The target was a bacterial four helix bundle protein.

Target sequence: MEVRSYRDLMVWKKSMDLAAAVYRLTRQMPKQEEYRITSQMIRASTSVPANIAEGHGRGTRKDYANFVSIARGSLFELETFVLLVQHLKIAEDEQCVSILEQADEVSRMLTALRARLVPRT

Starting minibinder sequence: MSREAEELLETMPLEVVIELLQILEERREALRERFRRGEGDDDDRDELEIAERAVEFYRALARLWPERQ

All structures and binding outcomes described here were computed predictions, and none was measured experimentally.

In round 1, the binder received p.Asp46Glu/p.Glu47Lys in helix 3, and predicted affinity increased greatly. Asp46 had formed a salt bridge with target Arg72; the longer Glu46 lay against that arginine and paired with target Arg114. Lys47 kept its predecessor's contact with target Phe76, removed a negative charge near target Glu79 and paired with target Asp104. Better charge matching probably explained the gain, although neither change was tested alone. This design became the reference, the basis for further changes and comparisons.

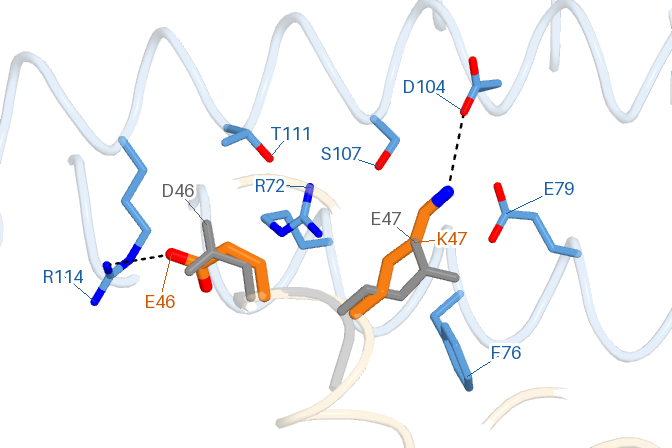
Binder p.Asp46Glu/p.Glu47Lys near target Arg72, Glu79, Asp104 and Arg114, with old side chains gray, new ones orange and target residues blue. These views use one predicted model apiece and draw its polar contacts as dashes; the text follows the consensus of the predictions, so the two can differ.

Round 2 introduced p.Arg27Gln/p.Asp43His, which the calculation disfavored. In helix 2, Gln27 still hydrogen-bonded to target Thr80 but lacked arginine's salt bridge to target Glu79 and its bond to the target Phe76 backbone. In helix 3, His43 gave up a salt bridge to target Arg72 and a hydrogen bond to target Thr111. Binder Lys47 also parted from target Asp104. Any of these polar losses could have mattered, and the reference was kept.

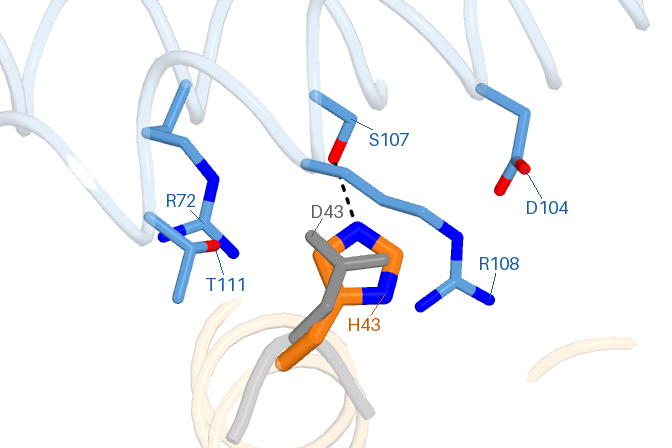
Binder p.Asp43His beside target Arg72, Ser107 and Thr111.

With p.Arg27Phe in round 3, predicted affinity decreased sharply, and the change was dropped. The binder could not be placed reliably, leaving its new contacts unknown. An aromatic ring presumably could not replace the charge and hydrogen bond donors that Arg27 had offered to target Phe76, Glu79 and Thr80.

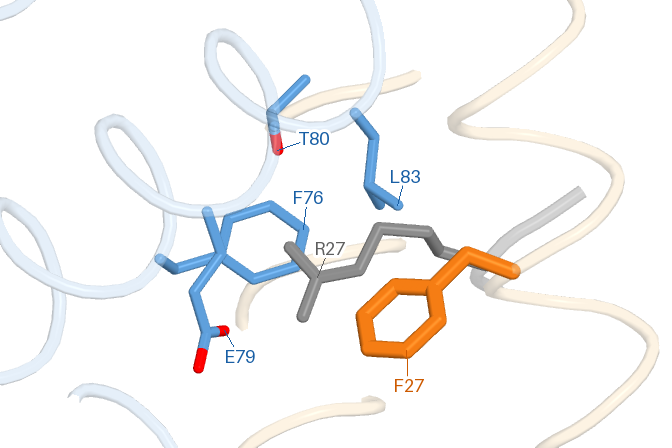
Binder p.Arg27Phe with target Phe76, Glu79, Thr80 and Leu83.

Round 4 tested p.Val16Thr/p.Ile23Val in helix 2 and left predicted affinity about the same. Thr16, like the valine before it, only grazed target Leu84, while Val23 preserved hydrophobic contact with target Leu83 and Leu84. Neither change was adopted.

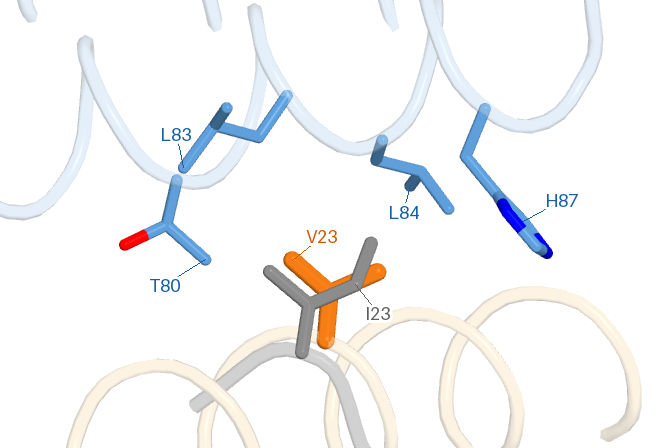
Binder p.Ile23Val near target Thr80, Leu83 and Leu84.

In round 5, p.Glu46Asp/p.Ala51Thr was strongly disfavored and was discarded. No dependable model of the complex emerged. Shortening binder residue 46 may have put target Arg114 out of reach, and a branched threonine may have crowded target Phe76 where Ala51 had fitted, but the two effects could not be separated.

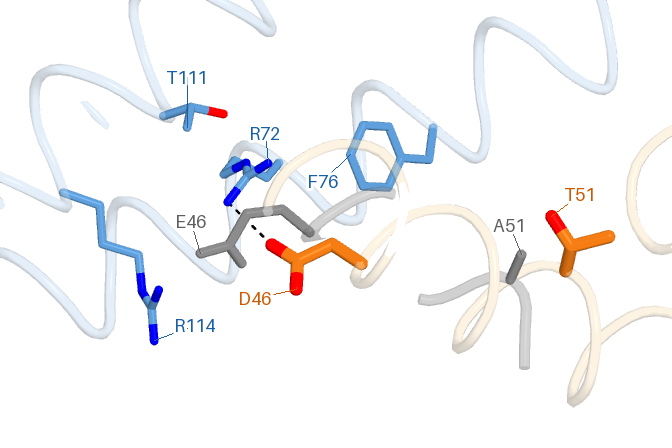
Binder p.Glu46Asp/p.Ala51Thr with target Arg72, Phe76 and Arg114.

Round 6 made the helix 3 change p.Ile50Phe, and predicted affinity decreased. The ring retained isoleucine's contacts with target Arg72 and Phe76 and also touched target Gly73. However, binder Arg27 lost its bond to the target Phe76 backbone and its packing against target Glu79, suggesting that the added bulk disturbed neighboring contacts. Ile50 was retained.

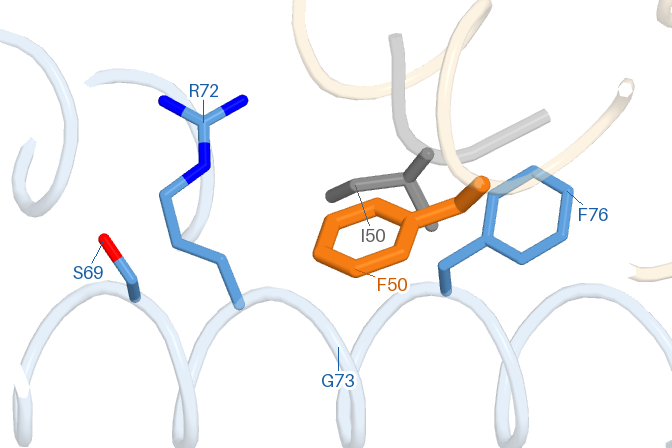
Binder p.Ile50Phe beside target Arg72, Gly73 and Phe76.

Round 7 combined p.Glu4His/p.Glu7Asp/p.Val16Ile, which the calculation favored. In helix 1, Glu4 had sat near the similarly charged target Glu77, whereas His4 hydrogen-bonded to it. Residue 7 traded a salt bridge with target Arg43 for a hydrogen bond to target Gln40. Residue 16, previously just brushing target Leu84, now rested on target Ile37. Binder Thr11 and Met12 also gained contacts in the region of target Arg36 and Gln40. Reduced repulsion and added packing may both have helped, and all three changes entered the reference.

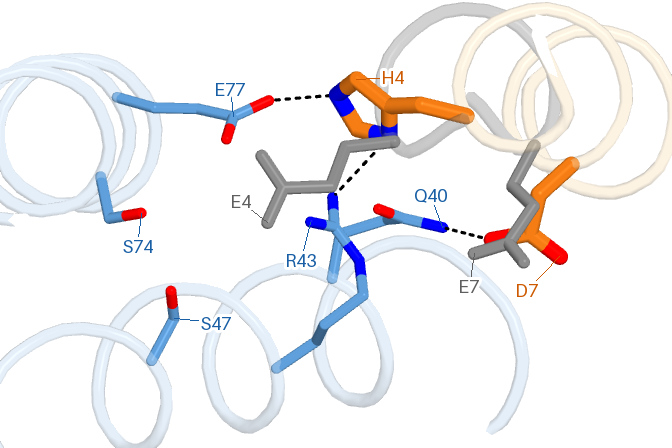
Binder p.Glu4His/p.Glu7Asp with target Gln40, Arg43 and Glu77.

The round 8 set, p.Leu20Ala/p.Ile23Val/p.Arg27Phe, lowered predicted affinity greatly and was rejected. The binding arrangement was too uncertain to interpret. Phe27 had already been strongly disfavored alone and may have sufficed here, although trimming Leu20 probably also removed packing against target Thr80, Phe81 and Leu84.

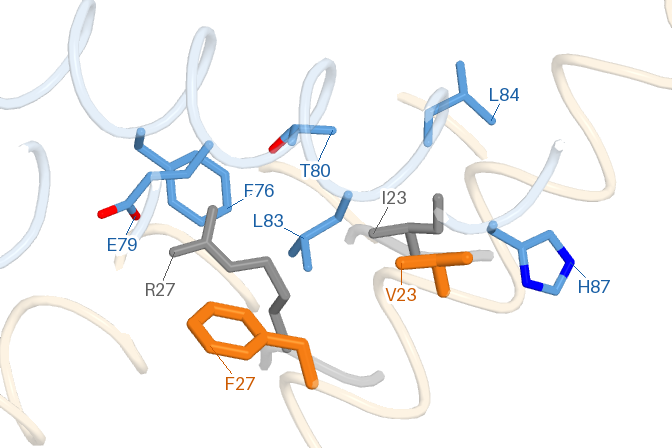
Binder p.Ile23Val/p.Arg27Phe near target Phe76, Glu79, Leu83 and Leu84.

In round 9, p.Asp43Asn made no appreciable difference to predicted affinity, and the reference stood. Asn43 kept the hydrogen bonds to target Ser107 and Thr111. Removing the charge ended both the salt bridge with target Arg72 and the likely repulsion from target Asp104, while binder Lys47 gained a salt bridge with target Glu79. These effects may have balanced.

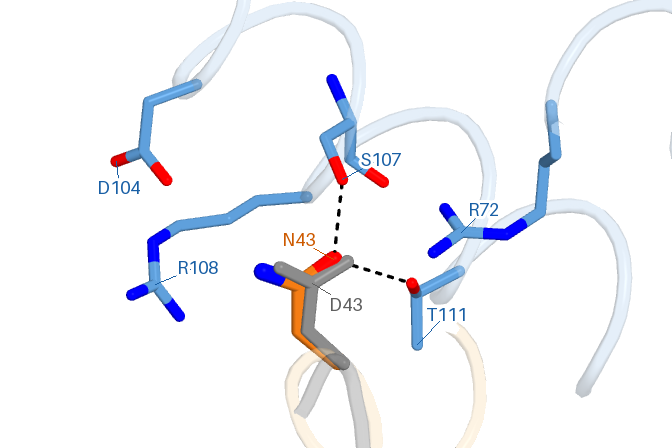
Binder p.Asp43Asn among target Arg72, Asp104, Ser107 and Thr111.

Round 10 applied p.Ile50Phe to the updated reference; it was disfavored and set aside. Both side chains touched target Arg72, Gly73 and Phe76, so the ring found no new partner. Binder Thr11, Ile16 and Ile23 lost contacts with target Gln40, Ile37 and Thr80, respectively, possibly because the binder shifted to accommodate it.

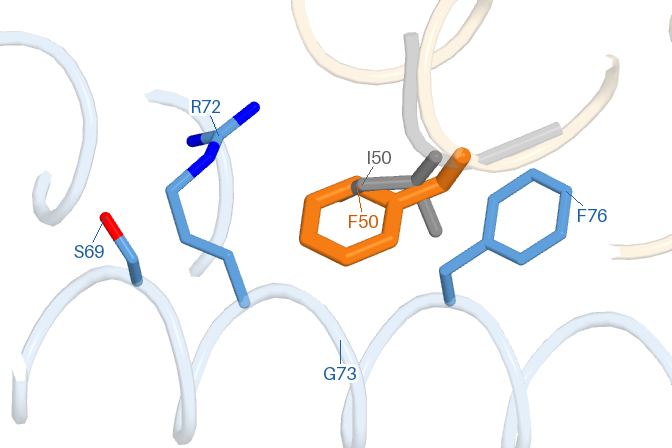
Binder p.Ile50Phe with target Ser69, Arg72, Gly73 and Phe76.

With p.Met12Phe in round 11, predicted affinity increased. From the loop between helices 1 and 2, Phe12 touched the same target residues as methionine had: Arg36, Ile37, Gln40 and Phe81. A broad, rigid ring plausibly filled this partly hydrophobic patch better than a flexible chain. Binder Thr11 gained packing against target Arg36 but lost its bond to target Gln40, and binder Ile16 and Tyr58 lost contacts with target Ile37 and Glu77, respectively. Phe12 was carried into the reference.

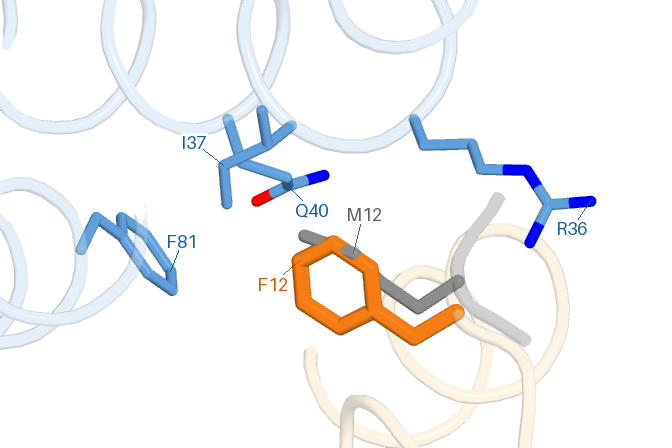
Binder p.Met12Phe among target Arg36, Ile37, Gln40 and Phe81.

Round 12 tested p.Ile50Phe in this background, and predicted affinity fell. The ring added contact with target Gly73, but binder Ile23 no longer touched target Thr80, and binder Lys47 left target Phe76. Extra bulk again appeared to come at the expense of other contacts, and isoleucine stayed.

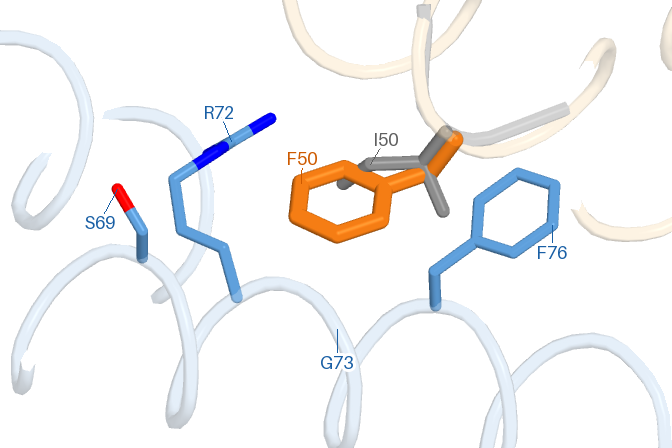
Binder p.Ile50Phe near target Arg72, Gly73 and Phe76.

In round 13, p.Asp43Asn was neither favored nor disfavored and was not retained. The amide hydrogen-bonded to target Arg72 in place of the salt bridge and still bonded to target Ser107 and Thr111, while binder Lys47 paired with target Glu79. A charge at binder position 43 thus seemed dispensable.

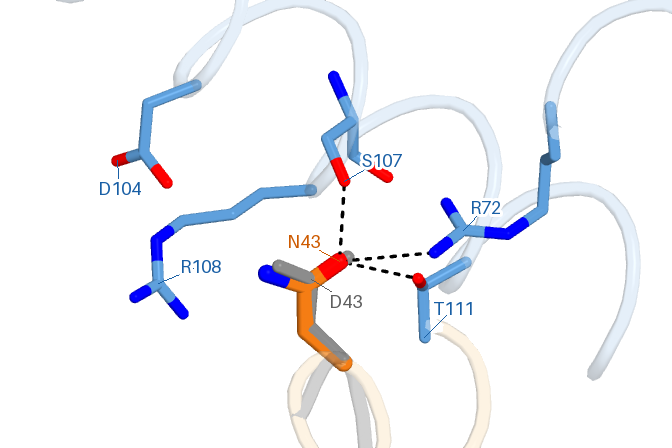
Binder p.Asp43Asn beside target Arg72, Ser107 and Thr111.

Round 14 brought together p.Ile23Val/p.Gly40Ala/p.Asp43His, with a large decrease in predicted affinity. Val23 fell short of target Thr80, and His43 lacked the salt bridge to target Arg72 and the hydrogen bond to target Thr111. Binder Glu46 switched from target Arg114 to Thr111. Binder loop residue 40 had no persistent target contact in either form, though replacing glycine could have strained the turn. No single cause was isolated, and the reference was unchanged.

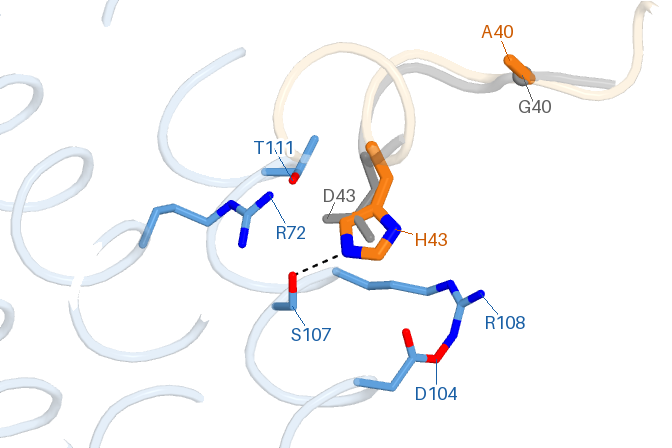
Binder p.Gly40Ala/p.Asp43His with target Arg72, Ser107, Arg108 and Thr111.

After p.Leu31Phe/p.Glu33Asp/p.Asp43Asn in round 15, predicted affinity remained roughly level. Helix 2 residues 31 and 33 had made no stable target contact; Phe31 now just skimmed target Phe76, and Asp33 stayed uninvolved. Asn43 bonded as in round 13. Binder Glu46 lost its salt bridge to target Arg114 while binder Lys47 gained one to target Glu79, perhaps compensating. None of the changes was kept.

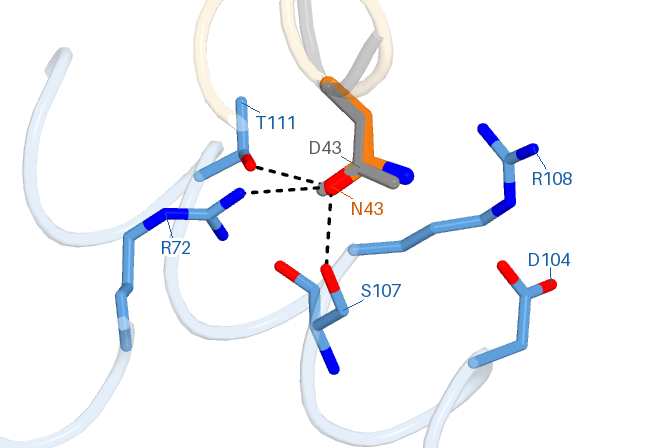
Binder p.Asp43Asn near target Arg72, Ser107, Arg108 and Thr111.

Round 16 examined p.Ile23Val alone, and the calculation disfavored it. Valine still touched target Leu83 and Leu84 but exchanged target Thr80 for His87, and binder Arg27 lost contact with target Leu83. Isoleucine, which was retained, probably filled this space better, although the neutral result of round 4 suggested that its advantage depended on the surrounding sequence.

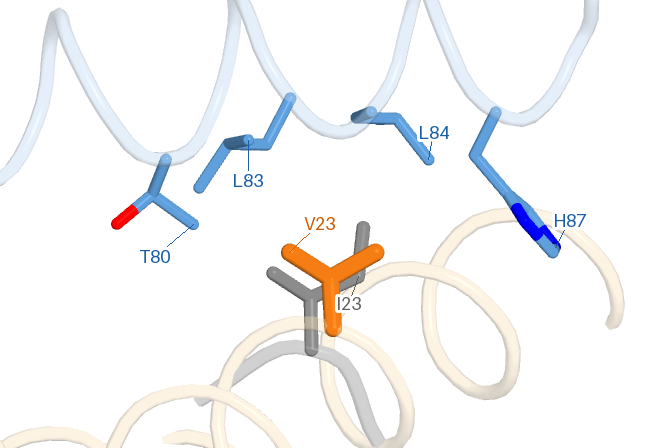
Binder p.Ile23Val with target Thr80, Leu83, Leu84 and His87.

In round 17, p.Thr11Asp/p.Asp42Gln/p.Asp43Asn decreased predicted affinity and was not adopted. Asp11 stayed against target Arg36 and added a hydrogen bond to target Gln40, Gln42 in helix 3 made fuller contact with target Thr111, and Asn43 bonded as before. Binder Leu8, Pro13 and Ile23, however, lost packing against target Gln40, Arg36 and Thr80, respectively. Because Asn43 alone had been neutral, the other changes or their combination were the likelier cause.

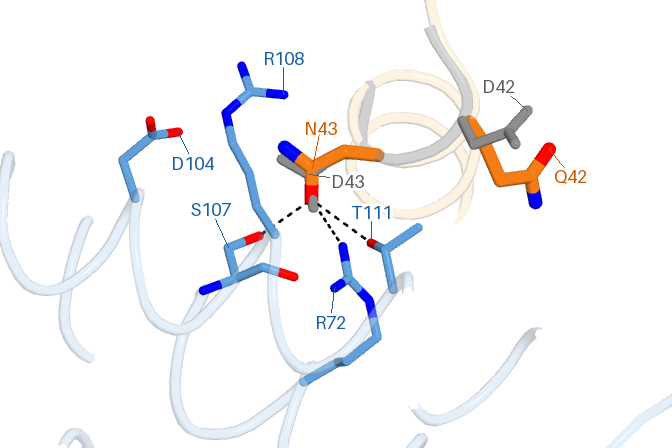
Binder p.Asp42Gln/p.Asp43Asn beside target Arg72, Ser107 and Thr111.

The best design overall was the reference established in round 11, carrying p.Glu4His/p.Glu7Asp/p.Met12Phe/p.Val16Ile/p.Asp46Glu/p.Glu47Lys. Its predicted affinity was far above that of the starting binder, and its interface was modelled with confidence.

Final binder sequence: MSRHAEDLLETFPLEIVIELLQILEERREALRERFRRGEGDDDDREKLEIAERAVEFYRALARLWPERQ

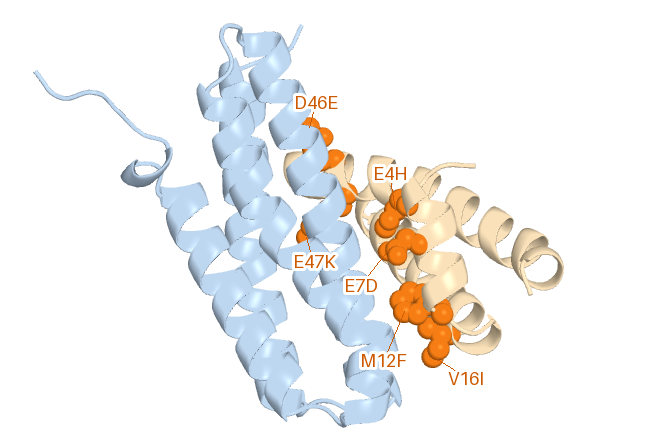
The final complex, with the target pale blue, the binder pale orange and side chains that differ from the start as orange spheres.

Taken together, the predictions favored a binder with close hydrophobic packing and well-matched polar groups. Binder Leu20, Ile23, Leu24, Ile50 and Ala51 covered the surface formed by target Phe76, Thr80, Phe81, Leu83 and Leu84. Among them, binder Arg27 supplied a long, positive, hydrogen-bonding side chain for target Glu79, Thr80 and the Phe76 backbone. An aromatic ring was preferred at binder position 12, against target Ile37 and Phe81. Binder Glu46 and Lys47 were favored as a pair, opposite target Arg114 and Asp104, and binder His4, Asp7 and Ile16 as a group. Binder position 43 accepted aspartate or asparagine, each able to bond to both target Ser107 and Thr111.

The calculations argued against phenylalanine at binder positions 27 and 50 and, less consistently, valine at 23. Binder Asp11, Ala20, Gln27, Ala40, Gln42, His43 and Thr51 appeared only in disfavored combinations, so their individual effects remained unresolved.